# Shaping a minibinder for a bacterial plasmid stabilization protein

The target, a bacterial plasmid stabilization protein: MSYRIEILRSARKQLEKIQESDRNRIIDSIRSLAEKPRPTGSKKLSGRQAWRIRIGSYRVIYEIQDSELIILVVTVGHRREVYR

The starting binder, a helical design of 76 residues: DRERMRELHRLFDILVFQEGDPDEDELRAAARRFAELADPKLARIARRAARAGNVRSAFLHEHVRHYDAFEAFFSQ

The site combines a largely nonpolar patch on the target's strands with a rim of arginines and lysines. Binder Phe17 lies against target Arg59, Ile61, Thr75, Val76 and Gly77, and binder Leu60 meets target Val74. Binder Tyr67 rests on a target helix, while acidic side chains pair with the rim.

All structures and outcomes here are computed, so each change in binding is a prediction rather than a measurement.

## The charged rim

What happens when the binder takes Asp13Glu, Asp21Asn and Asp68His together? The combination is predicted to be damaging. The original aspartates form salt bridges with target Arg59, Lys43 and Arg9, respectively. Removing two negative charges plausibly weakens attraction to the rim, but the variant cannot be placed reliably, and no single replacement can be blamed.

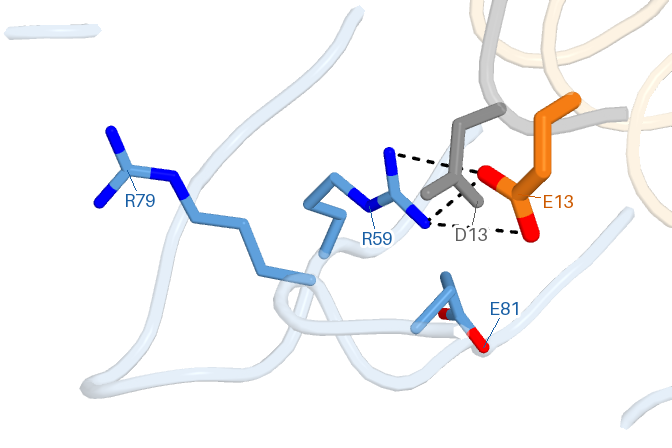
Asp13Glu near target Arg59, Arg79 and Glu81, with the old side chain gray, the new one orange and target residues blue. These views use one predicted model apiece and draw its polar contacts as dashes; the text counts only contacts that most of the models share.

What about Asp13Tyr alone? This too is predicted to be damaging. Tyrosine cannot reproduce the salt bridge to target Arg59, which may explain the loss, although where the ring would sit is uncertain.

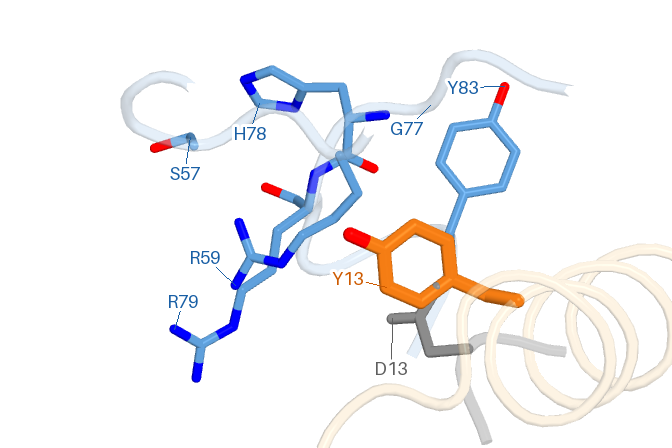
Asp13Tyr with target Arg59, Arg79 and Tyr83.

How does His9Asp, on the same helix, fare? It is predicted to be damaging, so the starting design remains the running best. The histidine lies against target Arg80 and hydrogen-bonds to it. The variant has no dependable placement, but a shorter aspartate may fail to replace that fit despite its complementary charge.

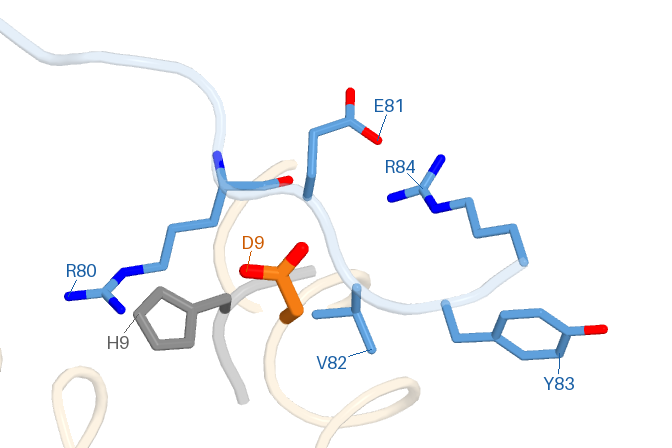
His9Asp beside target Arg80, Glu81 and Tyr83.

## The end of helix 1, its loop and helix 4

What comes of combining Gln18Gly, Arg56Ser and Glu71Asp? This round is predicted to be strongly advantageous, and all three replacements enter the running best. Binder position 18 trades packing on target Leu45 for a backbone hydrogen bond to target Arg52. Position 56 leaves target Ser46 to rest against target Arg48 and bond to it through the backbone, a bond binder Val16 also gains. Binder Asp71 keeps the salt bridge to target Lys17 but not Lys13. Smaller side chains may let the main chain approach more closely, though their separate contributions are unknown.

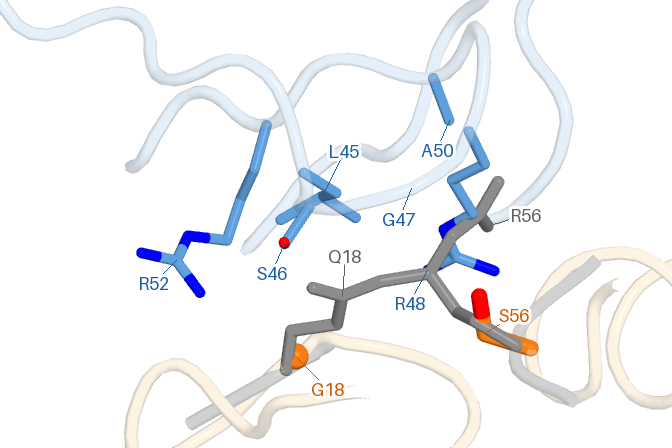
Arg56Ser and Gln18Gly with target Leu45, Ser46, Arg48 and Arg52.

What does Glu19Pro do in the binder's loop? It is predicted to be severely damaging. The glutamate forms salt bridges with target Arg54 and Arg59. Proline removes the charge and restricts the backbone, and either could matter, since no clear bound arrangement emerges.

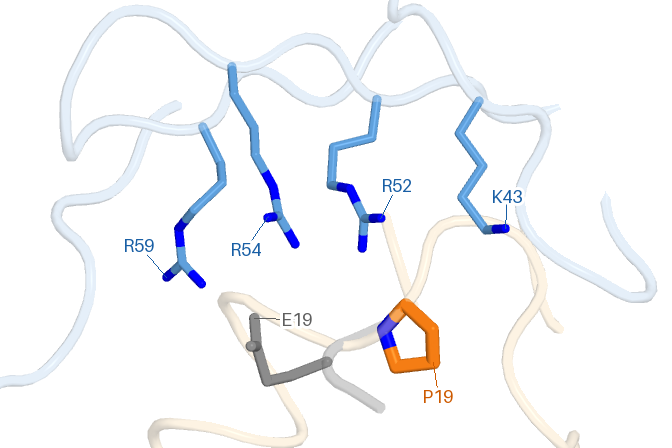
Glu19Pro overlaid on the earlier design's pose, near target Arg54 and Arg59.

And Ser56Gly, at the start of helix 4? The replacement is predicted to be highly advantageous and is carried forward. Glycine keeps the backbone hydrogen bond to target Arg48, while serine's packing and binder Val16's bond to that arginine disappear. These contacts do not explain the gain; perhaps glycine's small size or backbone freedom eases the fit against the target loop.

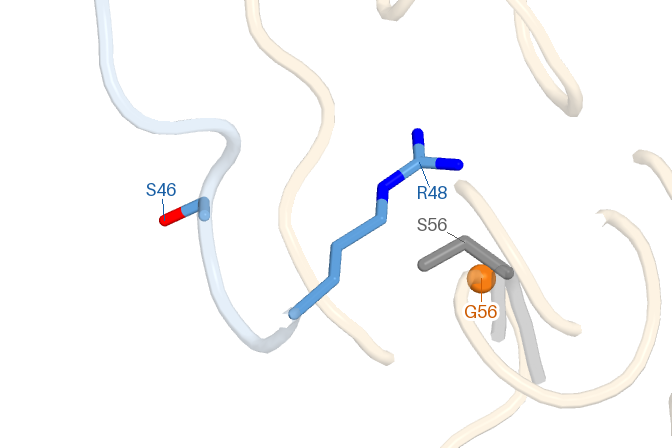
Ser56Gly beside target Ser46 and Arg48.

How does the binder respond to Leu15Asp? The change is predicted to be very damaging. Leu15 bonds to target Arg48 through its backbone, which aspartate could also do in principle, yet the variant's position on the target is unresolved. The leucine side chain may help hold this end of helix 1 in shape.

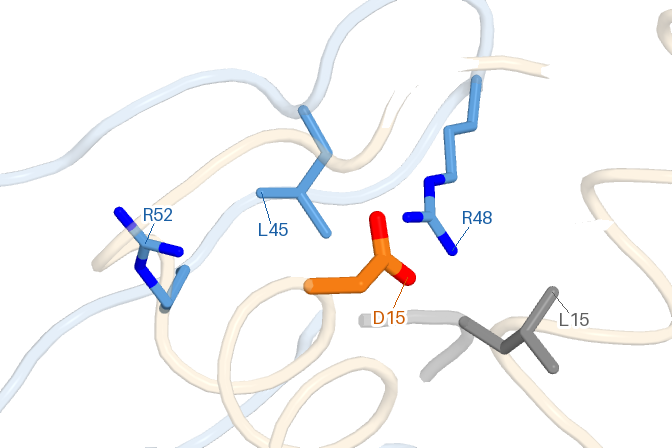
Leu15Asp overlaid on the earlier design's pose, with target Leu45, Arg48 and Arg52.

Does Val64Leu make a difference? It is predicted to be strongly damaging. Valine only grazes target Leu8, Ser10 and Val74, whereas leucine settles against Val74. The contacts give no clear cause, but a longer side chain may hold neighboring surfaces apart.

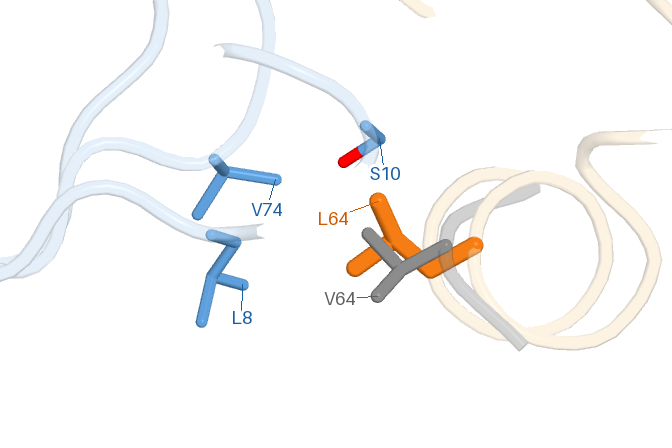
Val64Leu among target Leu8, Ser10 and Val74.

What follows from Gly56Gln? This replacement is predicted to be damaging. Glutamine reaches target Leu45, and binder Asn54 and Ser57 gain packing on target Gly47 and Arg48, respectively. However, binder positions 15 and 56 lose their backbone hydrogen bonds to Arg48, suggesting that a close main-chain approach is worth more here than added packing.

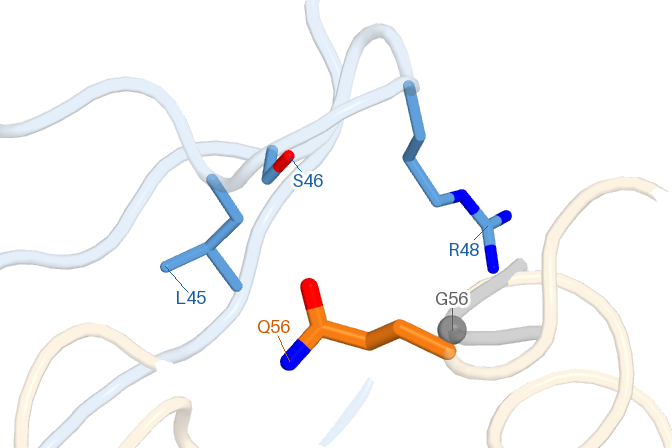
Gly56Gln with target Leu45, Ser46 and Arg48.

## The flanks on helices 1 and 5

What is the effect of reversing a charge with Arg6Glu? It is predicted to be tolerated, with essentially no change, and the running best keeps arginine. The old side chain touches target Tyr83 and Arg84. Glutamate retains only Tyr83, which binder His9 now also meets, so the small shifts may offset each other.

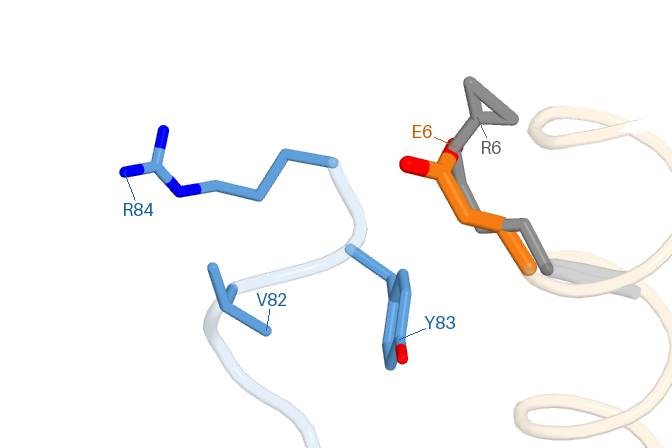
Arg6Glu near target Val82, Tyr83 and Arg84.

How does a different ring, Tyr67His, compare? Histidine is predicted to be damaging. Tyrosine lies across target Ser10, Lys13 and Gln14 and hydrogen-bonds to Gln14. Histidine keeps that bond and adds one to the Ser10 backbone, but no longer packs against Gln14, and binder Glu19 loses its salt bridge to target Arg79. The larger ring probably covers this target helix better.

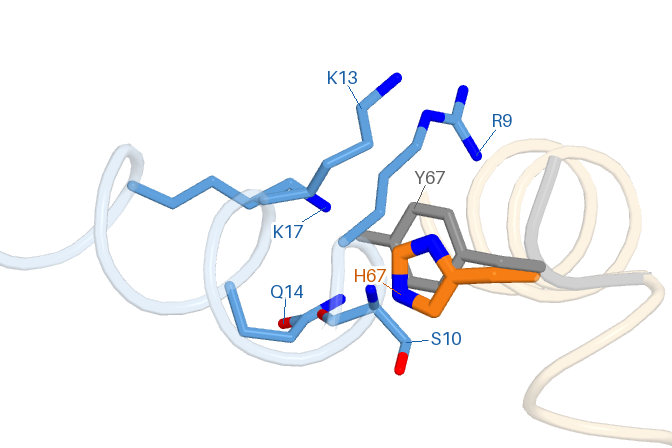
Tyr67His against target Ser10, Lys13 and Gln14.

## The central patch and its surroundings

What if Arg10Glu, Phe17Asp and Leu60Phe arrive together? The set is predicted to be severely damaging. In the running best, binder Arg10 touches target Tyr83, Phe17 covers the strand patch, and Leu60 meets target Ile61 and Val74. The variant yields no trustworthy complex. Putting a charge on the nonpolar patch is a plausible cause, but this round does not isolate it.

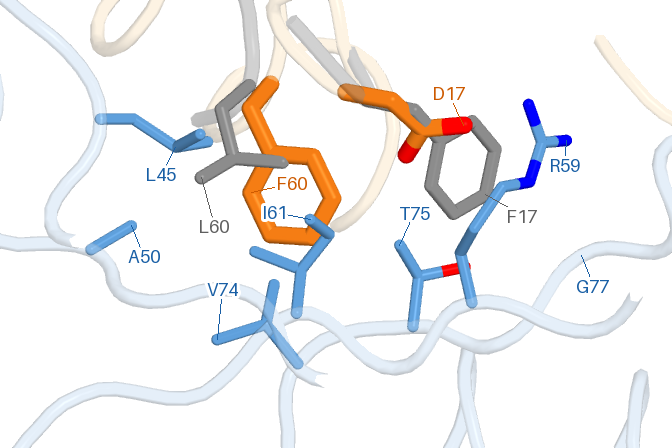
Phe17Asp and Leu60Phe overlaid on the earlier design's pose, with target Arg59, Ile61, Val74 and Thr75.

Where does Val16Met lead? It is predicted to be damaging. Valine brushes target Leu45, Arg48, Ile61 and Thr75. Methionine makes fuller contact with Thr75, but the hydrogen bonds from binder Gly56 to target Arg48 and from binder Tyr67 to target Gln14 vanish. The extra length may nudge the binder out of position.

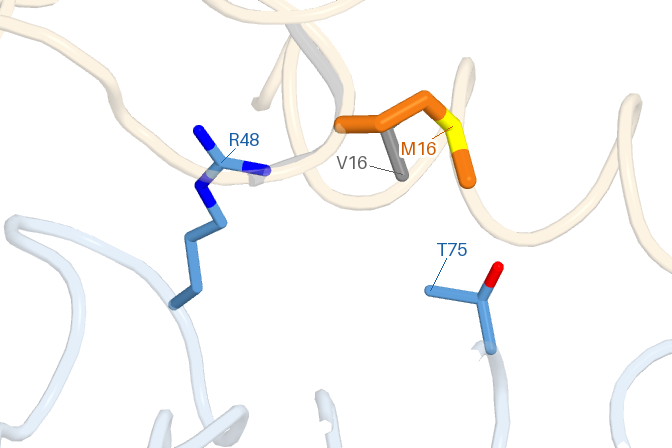
Val16Met beside target Arg48 and Thr75.

How do Asp21Arg, His63Arg and Asp68Val fare as a group? Together they are predicted to be highly damaging. The aspartates pair with target Lys43 and Arg9, while the histidine only skims target Thr75. The new contacts cannot be established, but removing acids and adding arginines likely works against so basic a surface. Each replacement's share is unknown.

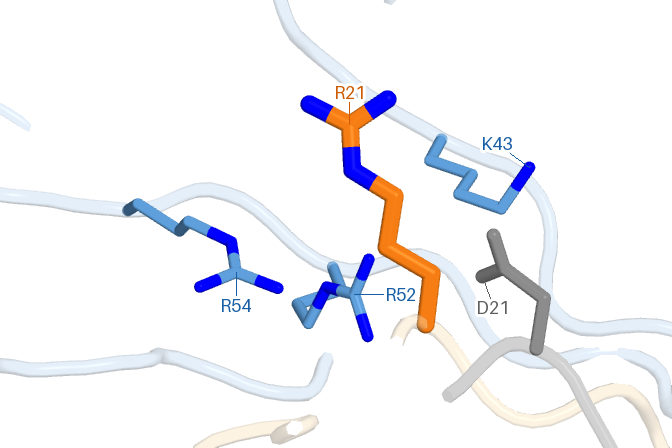
Asp21Arg overlaid on the earlier design's pose, near target Lys43, Arg52 and Arg54.

What does Val64Phe bring? It is predicted to be very damaging. The ring replaces valine's light contacts with packing on target Leu8, while binder Gly56 and Tyr67 lose their hydrogen bonds to target Arg48 and Gln14. Taken with the leucine result, this suggests little room for anything larger than valine.

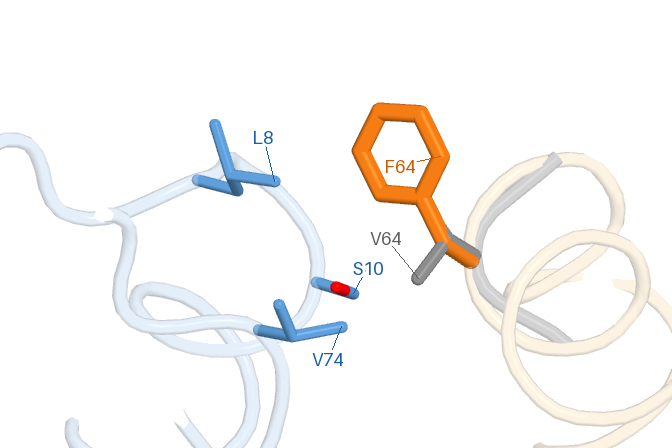
Val64Phe with target Leu8, Ser10 and Val74.

And what of Phe17Trp? Tryptophan is predicted to be strongly damaging. It meets the same strand residues as phenylalanine and keeps the backbone bond to target Arg52. Elsewhere, binder Gly56 and Tyr67 lose their hydrogen bonds, and binder Asp68 loses its salt bridge to target Arg9. Binder Asp13 gains contacts with target Arg79 and Arg80 but approaches the like charge of Glu81. The bigger ring seems to keep its local fit by shifting the rest of the interface.

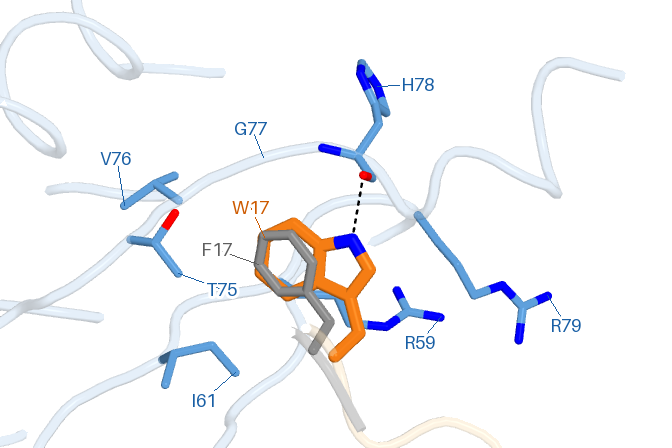
Phe17Trp against target Arg59, Ile61, Thr75, Val76 and Gly77.

## The whole interface

The best design overall comes from the sixth round and carries Gln18Gly, Arg56Gly and Glu71Asp. It is predicted to bind far better than the starting design, with a confidently modelled interface.

Its sequence: DRERMRELHRLFDILVFGEGDPDEDELRAAARRFAELADPKLARIARRAARAGNVGSAFLHEHVRHYDAFDAFFSQ

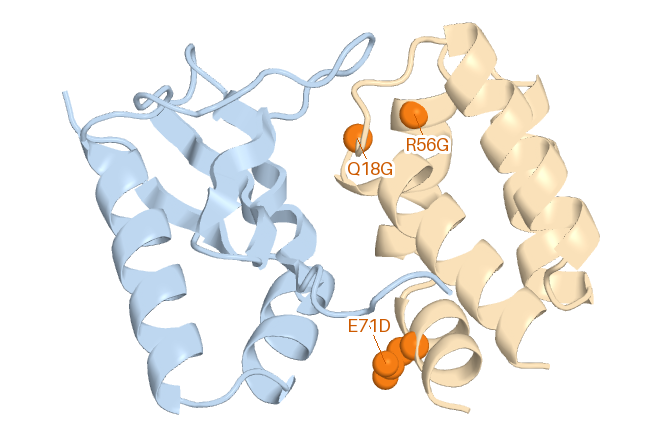
The final complex, with the target pale blue, the binder pale orange and side chains that differ from the start as orange spheres.

The predictions favor a binder with Phe17 on the target's strands and Tyr67 across its helix. Leu60 adds nonpolar packing, though it is never varied alone. Around this center they favor acids: binder Asp13 facing target Arg59, Glu19 facing Arg54, Arg59 and Arg79, Asp21 facing Lys43, Asp68 facing Arg9, and Asp71 facing Lys17. Support is most direct for positions 13 and 19, since the others change only in groups.

Near target Arg48 and Arg52, the predictions favor backbone hydrogen bonds, with glycine at binder position 56 and, less certainly, at 18. They also favor keeping binder His9 and Leu15, while position 6 accepts either arginine or glutamate. They disfavor stripping acids from the interface, proline at 19, and larger side chains at 16, 17, 56 or 64, where added bulk often comes with lost hydrogen bonds elsewhere.